Student: What is the target, and where does the binder sit?

Tutor: It is the chemotaxis histidine kinase CheA from Rhodobacterales, possibly just one domain. The binder, a nanobody, lies across helices that present a largely nonpolar patch ringed by charged residues. Every structure and binding effect here is computed, not measured.

Student: I'll number each chain sequentially, without an antibody scheme.

The target is: MIEHQKDLSYDDRIAQVRKRFIHTLKDRLDDVLNVVQGEPESSGGETHVRKVHRLLHDMSGNAAMLELDTIEQIVRKGVDIAEHVDTTGADLTQTQITALEAIIQDAHAAAAQLREHYSTL

The starting nanobody is: QVQLQESGGGLVEAGGSLRLSCLGSGLSFSIYVMGWFRQAPGKEREFVASISWDGSEINYADSVKGRFTISRDNAKNTVYLQMSSLKPEDTAVYYCAGKYYSRKLVWGQGTQVTVSS

A model of the two together, with the target as the first chain:
Amino acid sequence: MIEHQKDLSYDDRIAQVRKRFIHTLKDRLDDVLNVVQGEPESSGGETHVRKVHRLLHDMSGNAAMLELDTIEQIVRKGVDIAEHVDTTGADLTQTQITALEAIIQDAHAAAAQLREHYSTL
Amino acid sequence: QVQLQESGGGLVEAGGSLRLSCLGSGLSFSIYVMGWFRQAPGKEREFVASISWDGSEINYADSVKGRFTISRDNAKNTVYLQMSSLKPEDTAVYYCAGKYYSRKLVWGQGTQVTVSS
Repeated sequence: MIEHQKDLSYDDRIAQVRKRFIHTLKDRLDDVLNVVQGEPESSGGETHVRKVHRLLHDMSGNAAMLELDTIEQIVRKGVDIAEHVDTTGADLTQTQITALEAIIQDAHAAAAQLREHYSTL
Repeated sequence: QVQLQESGGGLVEAGGSLRLSCLGSGLSFSIYVMGWFRQAPGKEREFVASISWDGSEINYADSVKGRFTISRDNAKNTVYLQMSSLKPEDTAVYYCAGKYYSRKLVWGQGTQVTVSS
């Protein structure tokens, strides 16, 4: 029988759900990058910008729920860009695409550090 | 910014079931990432479950996975936590939380769940 973990810190108790989320981050970031770099065409009733916005917002929201502040802070910058563009009905400009690519690269680096930190958990 | 109100808490015997609701009032509920947390007496508040704005992405704490189900009905501005196979260690105040863009989490007032054996 596994020893009861009632006295473990919250960080220890949440470690496994954080680990599962962290292991999805590379794929999530690759997915949003592909959309950012792809054709500005709607798909499945969703505009190109809305899809970028949704992917980033879900990532930021889940990171916030799990108190993964570094990832949330980085991805939130991308959410701000995508939300602004999405609410105006416009498409991403090349400047905004470049900014999003940089943000996604920063998030990849932070995610790699988190994967290393949580690799033994 | 949304205001959140939990309901559905109460006393239930071990092995029983309970459904919590979290009603959101205010603008833009349908784009919030929503979640449930709980806090037992003398303990830190802990994550229970989260759900994306369209329900497509869901996370559970390991201690509740397979027993609890989070869901949402955006037409009713409501998120649910269906709890089954309840254990005394599930006893806590349950809080609804929401994440809107770059803002900090919004919290409800909490609803007490007590599981007796």

Is the V33L+G35S version a better binder than the start?

Tutor: No, it is predicted to be far poorer. In the binder's CDR1, V33 rests on target G61 and M65, and G35 grazes M65. The variant has no reliable pose. Larger side chains may crowd this patch, but neither substitution can be blamed individually.

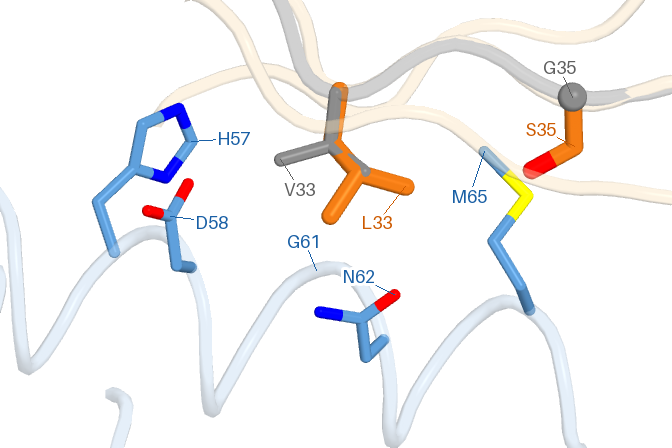
V33L+G35S laid onto the earlier pose near target G61 and M65, with old side chains gray, new ones orange and target residues blue. Dashes in these pictures mark polar contacts in a single prediction; the discussion ignores those that don't recur across predictions.

Student: How does V33H+K99N+Y100T+L105G look for binding?

Tutor: Poor; predicted binding deteriorates sharply, with no dependable pose. The variant gives up the salt bridge from CDR3's K99 to target E72 and alters V33 and L105, which both lie against target M65. Y100 only brushes target H57. Several losses may add up.

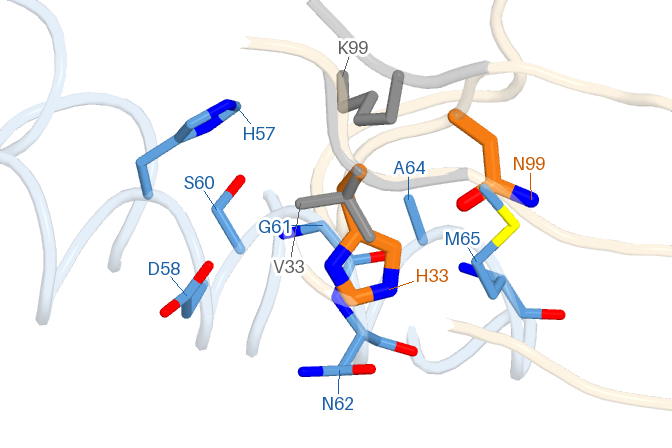
K99N and V33H laid onto the earlier pose near target H57, G61, A64 and M65.

Student: Judge the S50N+L105I variant: does binding drop?

Tutor: No, it is predicted to hold steady. Like CDR2's S50, the asparagine hydrogen-bonds to target N62 and touches M65. The isoleucine keeps the leucine's contact with target M65 and adds A64, while binder Y101 gains a hydrogen bond to target H53. Similar chemistry seems to do a similar job, and the start remains the best design so far.

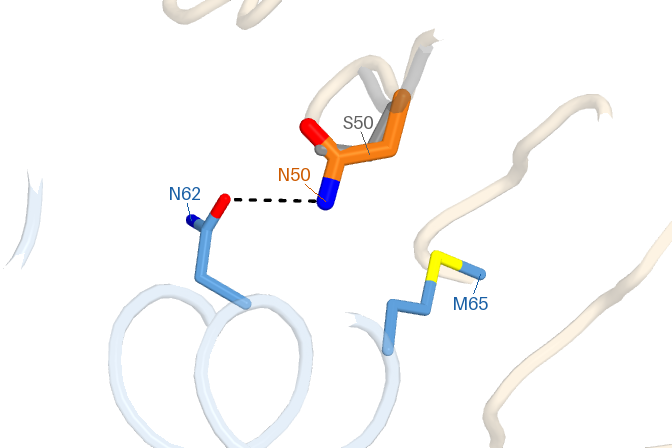
S50N beside target N62 and M65.

Student: Is the S50D version a better binder than the start?

Tutor: No, it is predicted to be much poorer, and cannot be placed with confidence. Serine and the aspartate-sized asparagine both fit against target N62 and M65, so charge is the likely problem. Burying a carboxylate without a positive partner is costly.

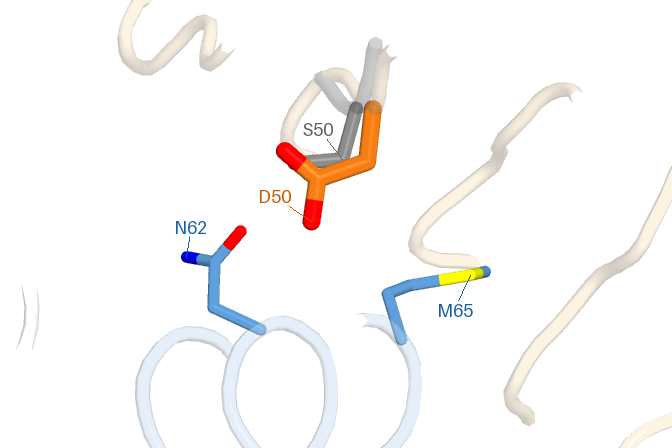
S50D beside target N62 and M65.

Student: How does Y32F+R103H look?

Tutor: Promising: predicted binding improves, making this the best design so far. The contacts don't explain why. Binder position 32 in CDR1 grazes target H57 with either ring, and position 103 in CDR3 has no steady contact before or after. Binder K99 also comes near the like-charged target R76.

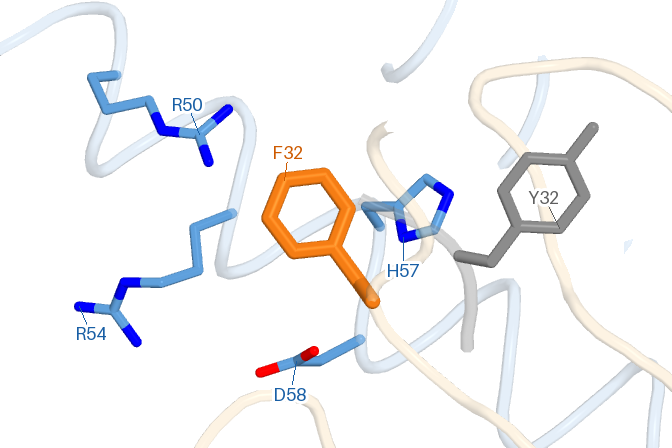
Y32F near target R54, H57 and D58.

Student: Judge G35N+A97L+G98A+K99R: does binding drop?

Tutor: Yes, it drops steeply in the prediction, leaving no trustworthy pose. Binder G35, A97 and G98 are small residues just reaching target M65, and enlarging all three may overfill the space or distort CDR3. Arginine keeps the charge of K99, which pairs with target E72, but its own effect can't be separated.

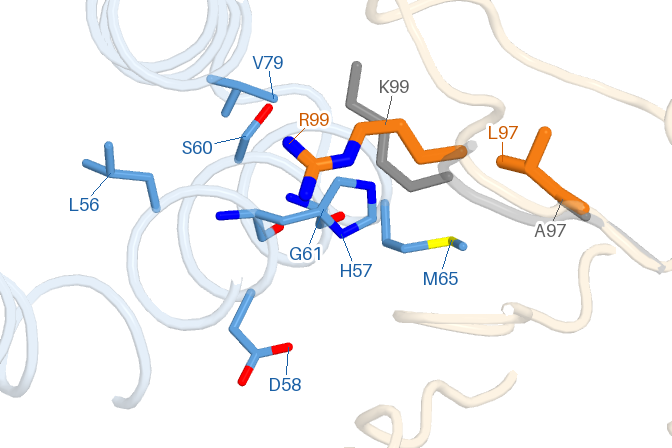
K99R and A97L laid onto the earlier pose near target H57, G61 and M65.

Student: Does K99Y make a better binder than the best design so far?

Tutor: Yes, it is predicted to, and it carries forward. The lysine forms a salt bridge with target E72 but sits near the positive R76. Tyrosine lies against target H57, S60, G61 and A64 and hydrogen-bonds to S60 and E72. Broader packing and relief from repulsion plausibly outweigh losing the salt bridge and the backbone hydrogen bonds from binder positions 99 and 101 to target H57.

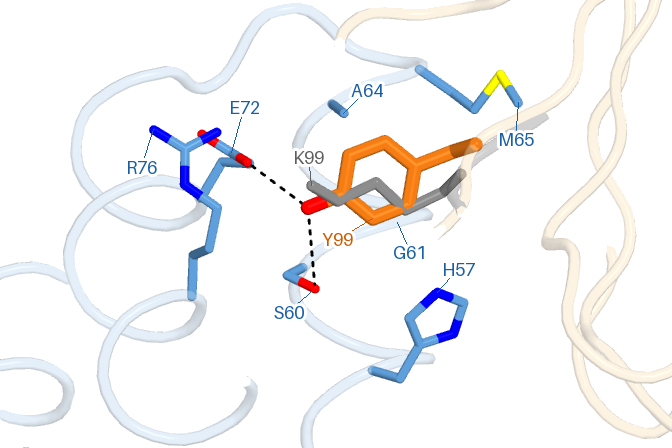
K99Y among target H57, S60, G61, A64, E72 and R76.

Student: How does G35W look for binding?

Tutor: Poor; modelled binding deteriorates badly, and no convincing pose emerges. The binder's glycine only skims target M65, but a light contact need not mean spare room. Tryptophan is probably too bulky here.

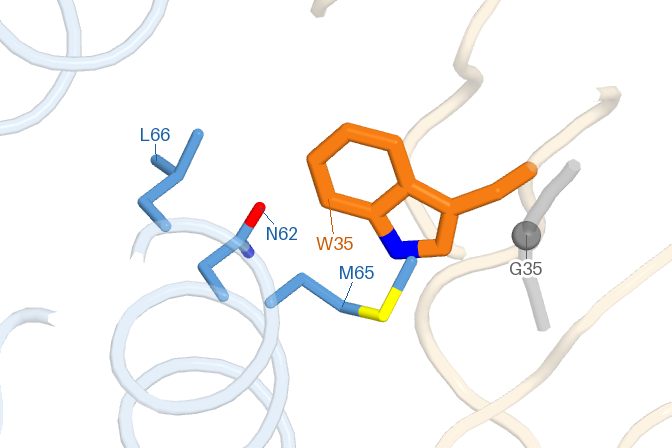
G35W near target N62, M65 and L66.

Student: Judge the E57F variant: does binding drop?

Tutor: No, it is predicted to climb, giving a new best design so far. CDR2's E57 forms a salt bridge with target R28 but lies near the negative D58. Phenylalanine instead packs against target F21, T24 and N62, although binder N59 loses its hydrogen bond to N62. Again, a ring seems to serve better than a charge caught between attraction and repulsion.

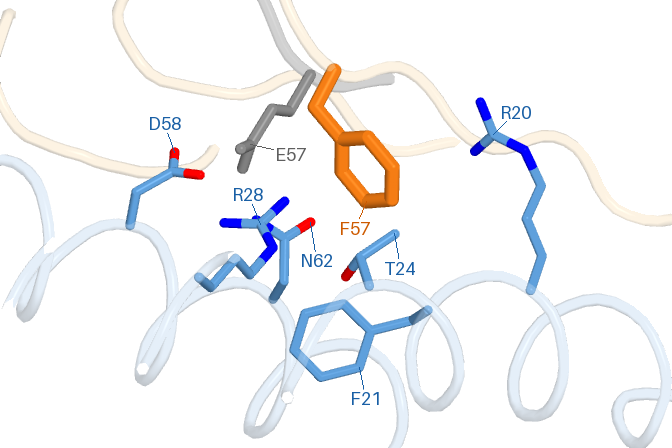
E57F among target F21, T24, R28, D58 and N62.

Student: Is the W53T version a better binder than that?

Tutor: No, they are predicted to be on par, so it isn't kept. CDR2's tryptophan leans on target R54 and D58. Threonine lets go of R54 but hydrogen-bonds to D58 through both backbone and side chain, and binder S50 regains its bond to target N62. Polar contacts apparently make up for lost bulk.

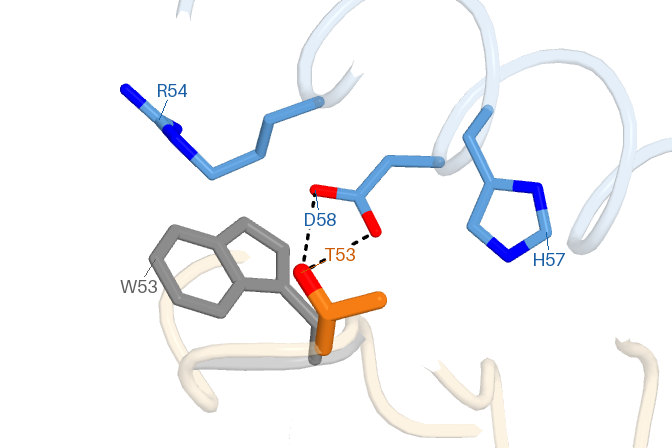
W53T near target R54, H57 and D58.

Student: How does I31D+W53T+I58T+S102D look?

Tutor: Promising: computed binding improves, and all four carry forward. CDR1's I31 only brushes target H53 and H57, whereas D31 makes a backbone hydrogen bond to H57. Binder T53 again bonds to target D58. I58T in CDR2 loses a backbone bond to target R20, and S102D in CDR3 loses a faint contact with target R76. W53T alone is neutral, so the gain seems to need at least one of the others, but which is unclear.

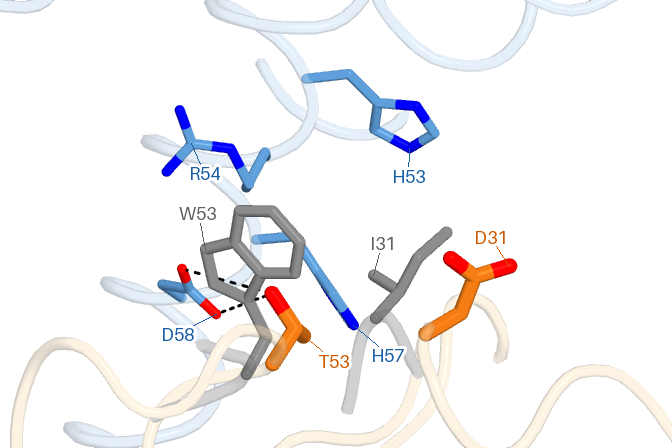
W53T and I31D near target H53, R54, H57 and D58.

Student: Judge S52R+F57Y+Y99T+H103W: does binding drop?

Tutor: Yes, predicted binding falls heavily, with no reliable pose. Binder S52 sits against target D58, F57 against F21, and Y99 along the helix around G61. Binder H103 by now touches target R76 and V79 and hydrogen-bonds to D80. Losing the ring at 99 or adding bulk at 52 and 103 could each be responsible.

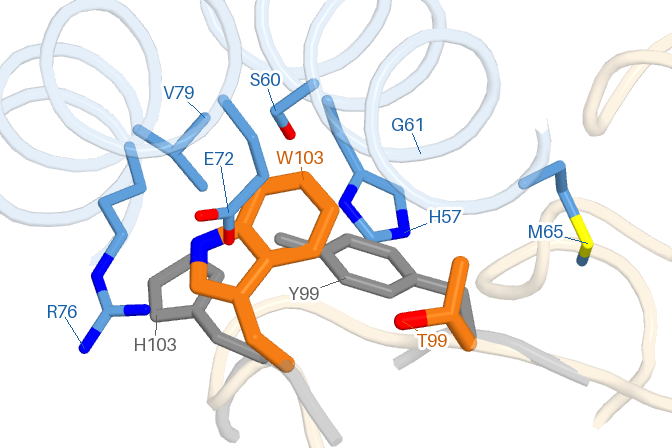
H103W and Y99T laid onto the earlier pose near target H57, G61, E72, R76 and V79.

Student: Is the T53I+N59D+G98P+Y101H version better than the best design so far?

Tutor: No, it is expected to bind far more weakly, and its placement is uncertain. Isoleucine lacks the hydroxyl that binder T53 offers target D58, and N59D puts a charge on a partner of target N62. Proline may strain CDR3, while Y101H shrinks a ring lying on target H53, H57 and E83. No single cause is isolated.

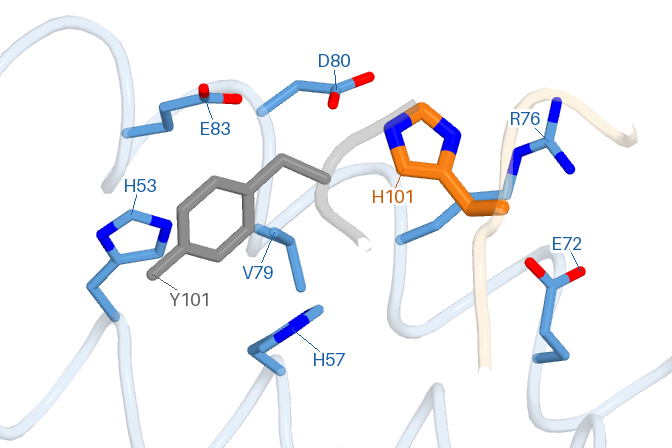
Y101H laid onto the earlier pose near target H53, H57 and E83.

Student: How does F57Y look on its own?

Tutor: Unremarkable, with predicted binding unchanged, so phenylalanine stays. Tyrosine keeps the contacts with target F21, R28 and N62 and adds T24. The ring seems to be what matters, and this substitution alone doesn't account for the earlier loss with S52R+F57Y+Y99T+H103W.

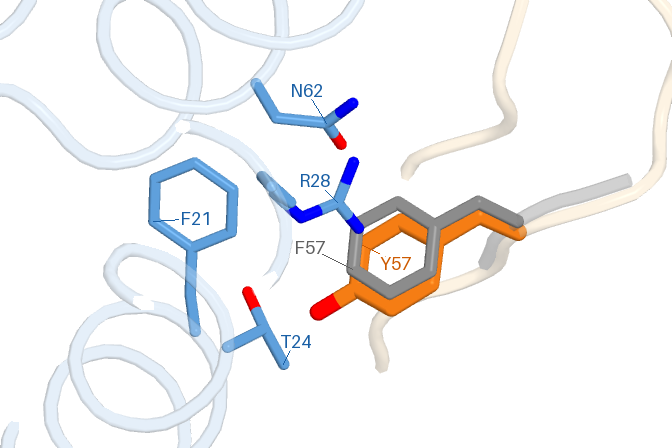
F57Y among target F21, T24, R28 and N62.

Student: Judge the G35A+L105I variant: does binding drop?

Tutor: No, it holds steady in the prediction, and neither substitution is kept. The binder's alanine settles against target M65, while the isoleucine only grazes A64 and M65, where leucine packs on M65. These shifts may cancel. Position 35 appears to have room for a methyl group.

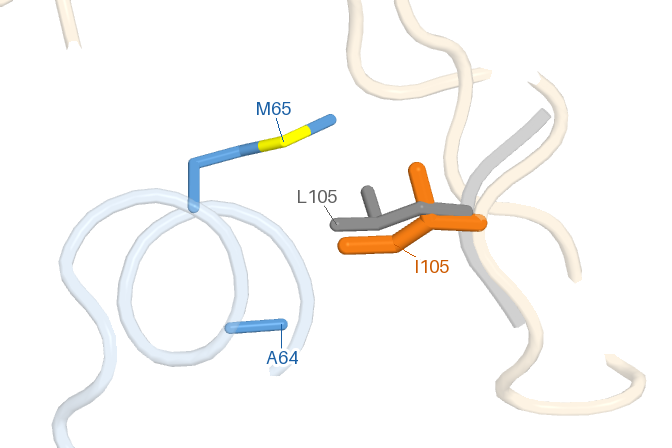
L105I beside target A64 and M65.

Student: Does S50T+N59Y give a better binder?

Tutor: No, it is predicted to be on par. Both original CDR2 residues hydrogen-bond to target N62, and both bonds disappear. Threonine still touches target M65, while tyrosine packs on target F21 and N62 and hydrogen-bonds to T24 and R28. Binder F57 loses contact with target N62, so this looks like an even trade.

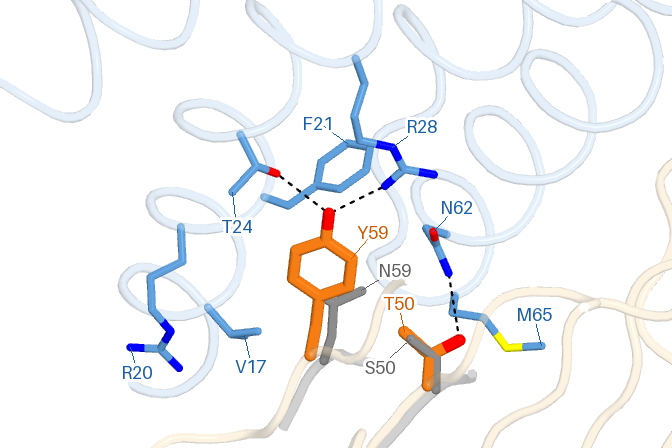
N59Y and S50T near target F21, T24, R28, N62 and M65.

Student: Which design is best overall?

Tutor: The one carrying I31D+Y32F+W53T+E57F+I58T+K99Y+S102D+R103H. It has a confident modelled interface and is predicted to bind far better than the start.

Its sequence is: QVQLQESGGGLVEAGGSLRLSCLGSGLSFSDFVMGWFRQAPGKEREFVASISTDGSFTNYADSVKGRFTISRDNAKNTVYLQMSSLKPEDTAVYYCAGYYYDHKLVWGQGTQVTVSS

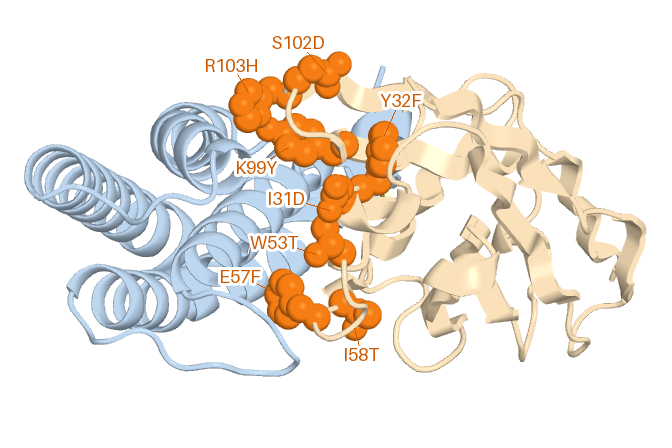
The whole final complex, with the target pale blue, the binder pale orange and side chains that differ from the start as orange spheres.

Student: So what does this target want from a binder?

Tutor: The predictions favor nonpolar cover for target M65, supplied by binder F37, F47, A97 and L105. In the framework, F47 also meets target I14, V17 and L66, while binder E46 and D62 pair with target R13 and R20, though no variant tests these framework residues.

The clearest gains come from aromatic rings: tyrosine at binder 99, over target G61, and phenylalanine at 57, against target F21, where tyrosine does as well. Binder Y101 and H103 extend the interface to target H53, V79 and D80. Position 50 suits a small, neutral polar residue beside target N62, and 53 accepts threonine or tryptophan against target D58.

The predictions argue against aspartate at binder 50, a bulky residue at 35, and the original charges at 57 and 99. Enlarging several small residues around target M65 at once also fares badly.